Our target was a head-tail connector protein from Fructilactobacillus, or possibly one domain of it: MFNYQLDNDETLEEFKNFMNILSDNDDSICRMCLKAAESYVQNAIGFELPSFYAKGSDAYDLYKQAVFAFAGTNFTNRIAYADSAQYESNLTGKSYIGSLRGMYLIELENAEKAGDKG

We started from this antibody Fv, numbered sequentially along each chain: VH: EVQLVESGGGLVQPGGSLRLSCAASGFTVSDDYMHWVRQSPGKGLEWVARINPNIGRIRYADSVKGRFTISADTSKNTAYLQMNSLRAEDTAIYYCSRTHWKNYQELDYWGQGTLVTVSS VL: DIQMTQSPILLSASVGDRVTITCRASQDISYNLAWYQQRTNGSPRLLIYSASYLASGVPSRFSGSRSGTDFTLTISSLQPEDIADYYCQQSYEVPRTFGAGTKVEIK

The predicted pose of the binder on its target:
Amino acid sequence: MFNYQLDNDETLEEFKNFMNILSDNDDSICRMCLKAAESYVQNAIGFELPSFYAKGSDAYDLYKQAVFAFAGTNFTNRIAYADSAQYESNLTGKSYIGSLRGMYLIELENAEKAGDKG
Amino acid sequence: EVQLVESGGGLVQPGGSLRLSCAASGFTVSDDYMHWVRQSPGKGLEWVARINPNIGRIRYADSVKGRFTISADTSKNTAYLQMNSLRAEDTAIYYCSRTHWKNYQELDYWGQGTLVTVSS
Amino acid sequence: DIQMTQSPILLSASVGDRVTITCRASQDISYNLAWYQQRTNGSPRLLIYSASYLASGVPSRFSGSRSGTDFTLTISSLQPEDIADYYCQQSYEVPRTFGAGTKVEIK
């Protein structure tokens, strides 16, 4: 059910590139932020279609962008002393969740139709 | 059709150099992670190097750092492995492979391999 | 580096048997585990990615599973064309590491 799609060697590299992190010193923190963000995004969308989040799915790129947006905020707030208003204003991440929910409902409906015909 | 074709293997003396090529077709090298993996009877399968040409990030196995250089020429859709200061323990079949930027995060296509023999 | 301990080293079975190959990671790697098949004189071929997902074109008799740091490749009904070496590989961290392999042969 809960499958961390982005906790791997290549996605860590992509997240570090997204955040302009050059050192390997914060890799553990980066992975922790990515896992927390995956949990948040998946809980916000749903678990009926586990393949929805998987690499190769139509949603994968937008899902990764949503996770990076939230993980980036978490990383910045954990390392830098920033007030909560800055990280609470992650409107880009919330917009991605809205779009992902729309895609998820359509794919869930299509899966139910295919199952009903079976 | 995704294809990867390695070339440039051969017999070299210790301390010598060799350049391997991996010609790709059916996909664009600059979009993906390109890997070199080698296989020998003594060590089995051993990951060697990875490049993501799009973001410019490169990783090496410790056993080859400072001696090997991975690169990509996007205009030729080809990845390379420059191997310098070769040692007997570098003797192996060298495969190139890729991780697709979207579909799988694993080595989904492999070339046929090219044999590198380092011997006096 | 993450060590991948694969067993058995050699597996002999009859056509139609259910066979199971195991791979243990030396630390948590989540689902970042792939299985490869390599036939004699061939290149590795991806069978399973993300521990349990079947790669395109791979017969449905192959399956993968995870329990903590223990990973299993199962062939539900062994066929003659399944004679090969099988390897696991972790993709959790650099350097990527492989198991030592399992040779599968028909009795």

The site was largely acidic. Target D9, E10, E13 and E14 lay on a helix, with D7 and D24 in nearby loops and another patch around K55, Y60 and D61. Every structure and every verdict on binding here was computed, not measured.

The first design combined heavy W101T and N103D, in CDR-H3, with light Y31N, in CDR-L1. Both heavy residues had only grazed the region around target K55, while the tyrosine rested on target N3. Binding-wise, the variant was predicted to be improved, and it became the current lead. The backbone of heavy T101 hydrogen-bonded to target K64 and light N31 to target N3, although heavy Q105 lost its bond to target N8. Smaller polar residues may have suited these edges, but no single change could take the credit.

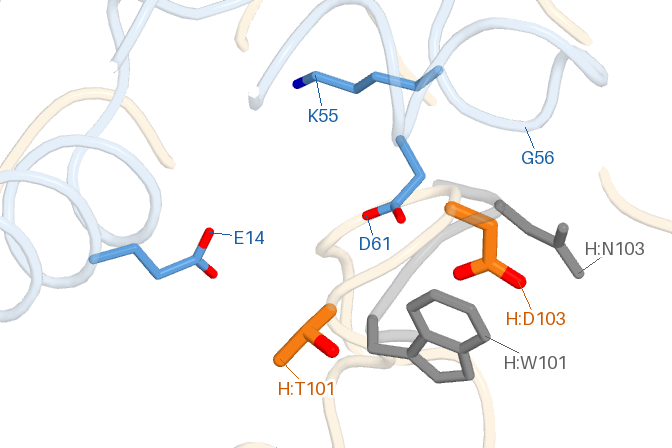
Heavy W101T and N103D near target E14, K55, G56 and D61, with old side chains in gray, new ones in orange and target residues in blue. In every panel, a dashed line is a polar contact in that particular model; the description keeps to bonds found in a majority of the models.

Next came heavy R57Y with light N32A. The arginine, in CDR-H2, had formed a salt bridge with target E13 and hydrogen bonds to the backbone of target K16 and I21. The asparagine had bonded to the backbone of target D7. Applied to the current lead, the pair was predicted to be highly detrimental to binding. No reliable pose emerged, perhaps because tyrosine lacked arginine's charge and alanine had no side-chain hydrogen bond to offer.

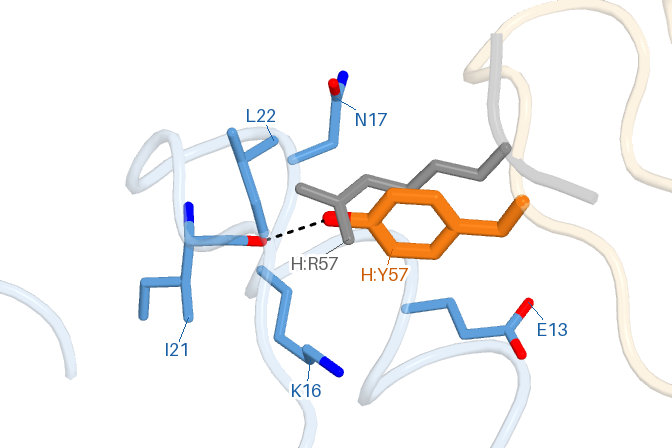
Heavy R57Y beside target E13, K16, N17 and I21.

Heavy Q105V then altered a CDR-H3 glutamine that hydrogen-bonded to target T11, E14 and Y60. This binder was expected to bind far less avidly than the current lead. It could not be placed with confidence, so the cause was unclear: the missing amide or the awkward shape of a branched valine might have been responsible.

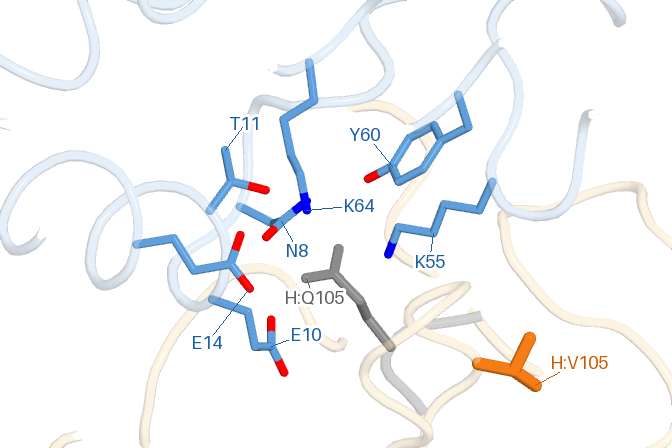
Heavy Q105V among target T11, E14, K55 and Y60.

In CDR-L3, light E93Q was paired with R96F. The glutamate had hardly reached the target, whereas the arginine made salt bridges with target D9 and E10. In the prediction, binding was severely impaired. Light Q93 stayed peripheral, light F96 merely leaned on target D9, and heavy H35 lost its hydrogen bond to target E10. Removing a positive charge from between carboxylates was the likelier cause, though it was not tested alone.

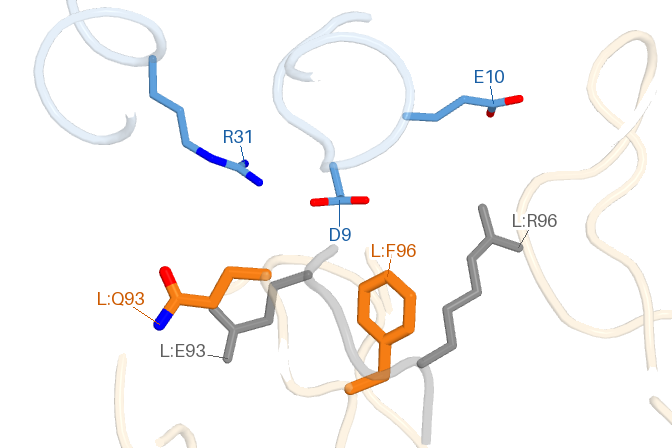
Light R96F and E93Q with target D9, E10 and R31.

The following design carried heavy R50Y, heavy D103W and light S91Y. Heavy R50, in CDR-H2, had bridged to target D9, E10 and E13. The aspartate had skimmed target K55 and G56, and the serine had made a backbone-to-backbone hydrogen bond with target D9. Together, the changes were predicted to do great harm to binding. There was no trustworthy pose to inspect, but lost charge and crowding by the aromatic rings were both plausible reasons.

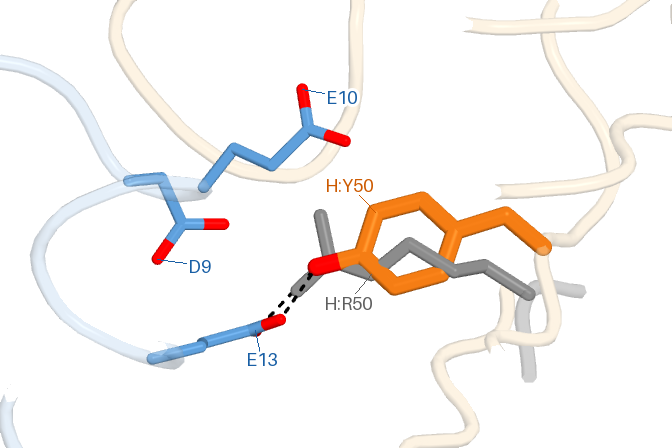
Heavy R50Y facing target D9, E10 and E13.

Then came heavy Y33F with heavy N54G. The tyrosine, in CDR-H1, had packed against target E10 and hydrogen-bonded to its backbone; the asparagine, in CDR-H2, had no lasting contact. This binder was expected to bind more avidly than the current lead, and took its place. Heavy F33 lay across target E10, E13 and E14, and light V94 came to rest on target D9. Without its hydroxyl, the ring may have fitted better on the glutamates' hydrocarbon stems. Heavy G54 stayed clear of the target, but could have helped by relaxing its loop.

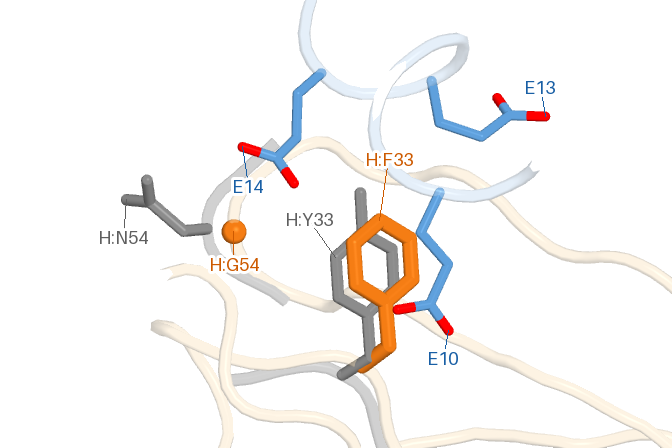
Heavy Y33F and N54G, shown with target E10, E13 and E14.

Heavy Y104W, light S50H and light Y92Q were tried together. The first two positions had only brushed target K55. Light Y92, in CDR-L3, had packed against target D7 and R31, using its backbone to bond with target D9 and R31. For binding, the variant was modelled as badly impaired. No dependable pose was found. Losing the ring at light 92 may have mattered, as may the added bulk near target K55.

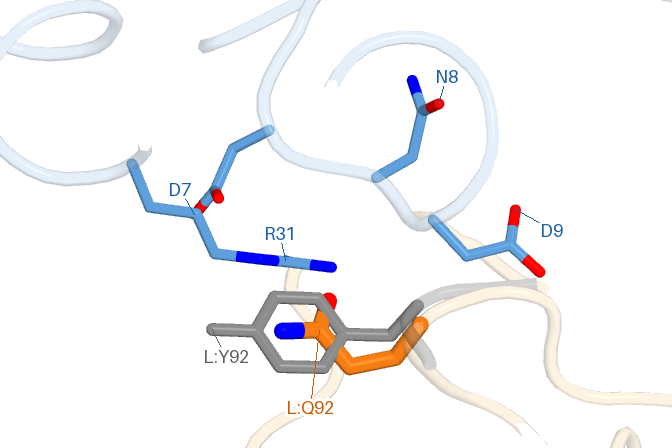
Light Y92Q near target D7, N8, D9 and R31, with the variant laid onto the earlier design's pose.

Another design shortened two CDR-H3 side chains, through heavy K102S and Q105G. The lysine had rested on target D61, and the glutamine had bonded to target N8, T11, E14 and Y60. On this lead, the combination was predicted to be strongly detrimental. The backbone of heavy S102 reached target Y60, but heavy G105 made only glancing contact and heavy T101 came off target E14. Trimming both positions may have left the loop poorly supported.

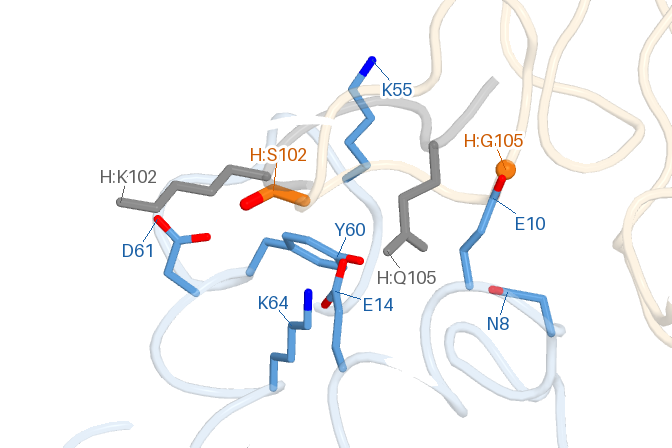
Heavy Q105G and K102S near target N8, E14, Y60 and D61.

Light V94K changed the CDR-L3 valine that sat against target D9. The binder was predicted to hold the target more avidly, and became the current lead. The lysine kept that packing and added a salt bridge to target D24, although light R96 gave up its bridge to target D9. This change came alone, so the credit was its own. A long stem with a positive tip probably suited a spot with another carboxylate just beyond valine's reach.

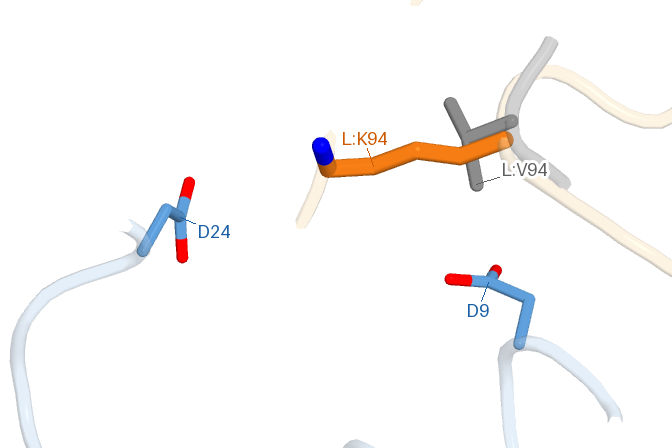
Light V94K with target D9 and D24.

Next, heavy R50H and Q105V were combined with light K94Y. The arginine had paired with target D9, E10 and E13, the glutamine with target T11, E14 and Y60, and the lysine with target D24. Predicted binding was greatly impaired. The pose shifted, neither new heavy residue kept a steady contact, and heavy F33 left the glutamates. Light Y94 scarcely met target D9. Losing positive charge against an acidic surface was a likely contributor, though valine at heavy 105 had already fared poorly alone.

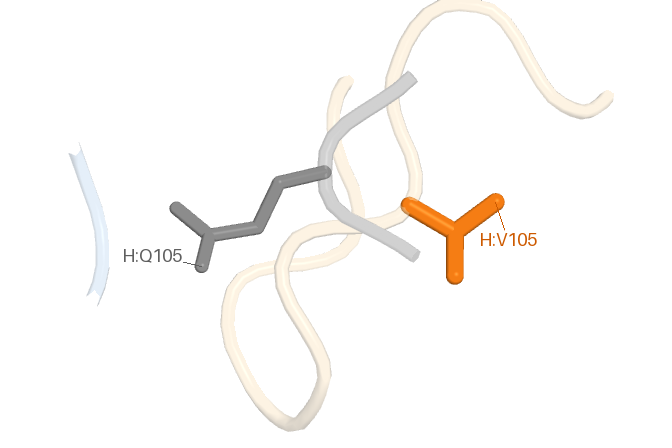
Heavy Q105V, with the old binder laid onto the new pose and no target residue close enough to draw.

Heavy K102S was then tried alone, again replacing the lysine that lay against target D61. It was predicted to be about neutral for binding, and the current lead stayed. The serine hydrogen-bonded to target D61, perhaps trading one modest contact for another.

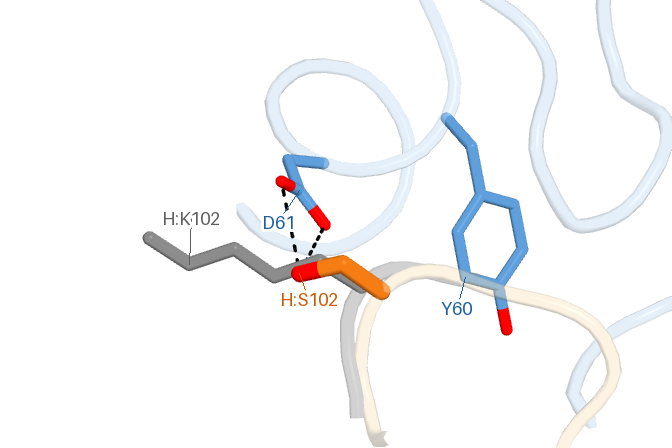
Heavy K102S beside target Y60 and D61.

Heavy F33Y and D103N restored two starting residues. The phenylalanine had covered target E10, E13 and E14, while the aspartate had only skirted target K55, G56 and Y60. This binder was expected to bind less avidly than the current lead. The tyrosine hydrogen-bonded to target E13 but no longer packed on E14, and heavy R57 lost its salt bridge to target E13. The hydroxyl may have competed for that glutamate. This again pointed toward phenylalanine, though the accompanying change at heavy 103 could also have contributed.

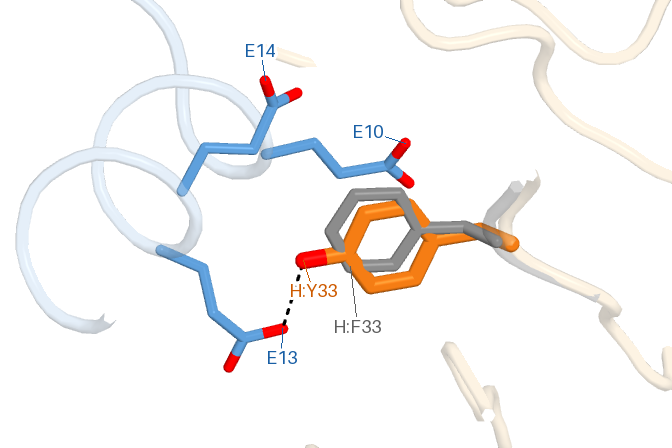
Heavy F33Y against target E10, E13 and E14.

Heavy T99V was then paired with Q105G, both in CDR-H3. The threonine had packed against and hydrogen-bonded to target E10, and the glutamine had bonded to target T11, E14 and Y60. Binding-wise, the computed result was essentially unchanged, and the pair was not kept. Both new residues made only faint contact, suggesting that the lost bonds were dispensable in this lead.

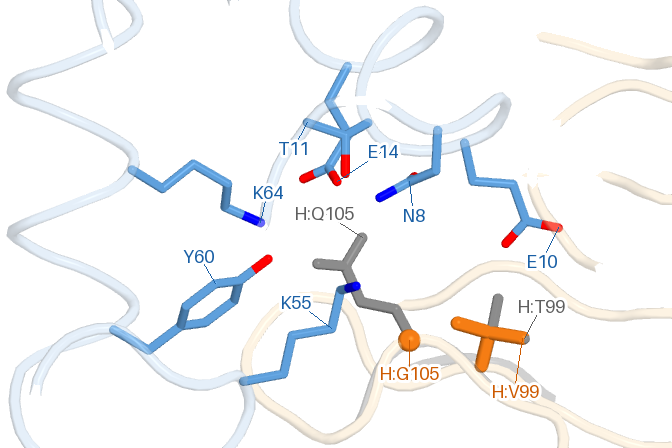
Heavy Q105G and T99V near target E10, T11, E14 and Y60.

Heavy Q105G was also tried by itself, removing the same bonds to target T11, E14 and Y60. Applied to the current lead, it was predicted to be roughly neutral and was not carried forward. Glycine made no steady contact, so valine's poor showing may have reflected its shape more than the missing amide. The contacts did not explain why heavy K102S and Q105G were tolerated separately yet costly together. Their effects may have compounded, or light K94, absent from that earlier pair, may have cushioned the loss.

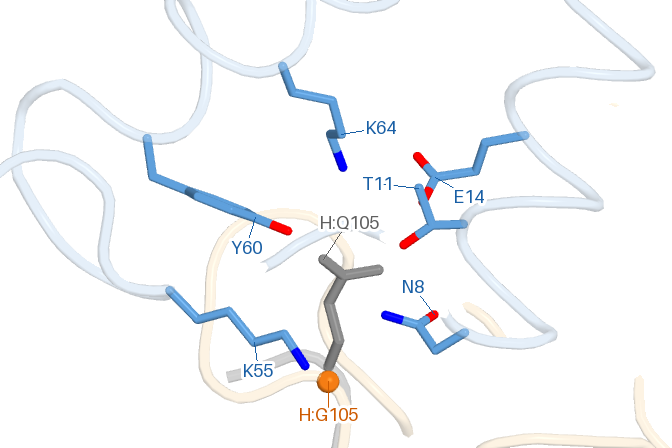
Heavy Q105G among target T11, E14, K55 and Y60.

The best design overall carried heavy Y33F, N54G, W101T and N103D with light Y31N and V94K. It had a confidently modelled interface and was predicted to bind far better than the start: VH: EVQLVESGGGLVQPGGSLRLSCAASGFTVSDDFMHWVRQSPGKGLEWVARINPGIGRIRYADSVKGRFTISADTSKNTAYLQMNSLRAEDTAIYYCSRTHTKDYQELDYWGQGTLVTVSS VL: DIQMTQSPILLSASVGDRVTITCRASQDISNNLAWYQQRTNGSPRLLIYSASYLASGVPSRFSGSRSGTDFTLTISSLQPEDIADYYCQQSYEKPRTFGAGTKVEIK

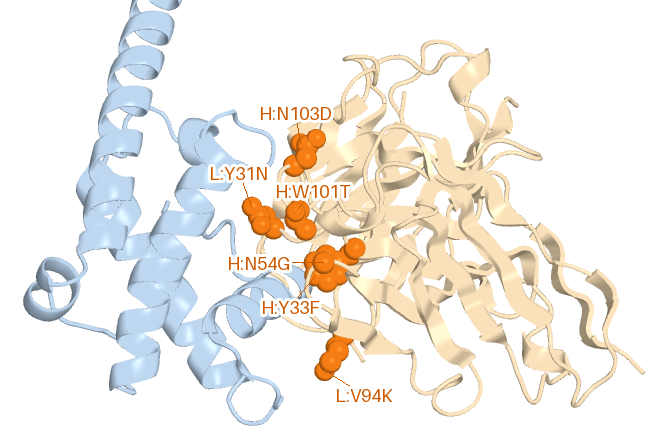
The whole final complex, with the target in pale blue, the binder in pale orange and side chains differing from the start as orange spheres.

So what did this target want? The predictions favored long, positive side chains facing its acidic cluster: heavy R50, R57 and R59 and light K94 and R96, meeting target D9, E10, E13 and D24. They favored a plain aromatic ring at heavy 33, and keeping light N32, S91 and Y92 along target D7 to D9, although these were only changed alongside other positions. CDR-H3 was more forgiving, accepting serine at 102 or glycine at 105, the latter even with valine at 99. What the predictions argued against was valine at heavy 105, shortening heavy 102 and 105 together, and, most consistently, designs that traded the positive side chains at the acidic cluster for aromatic rings.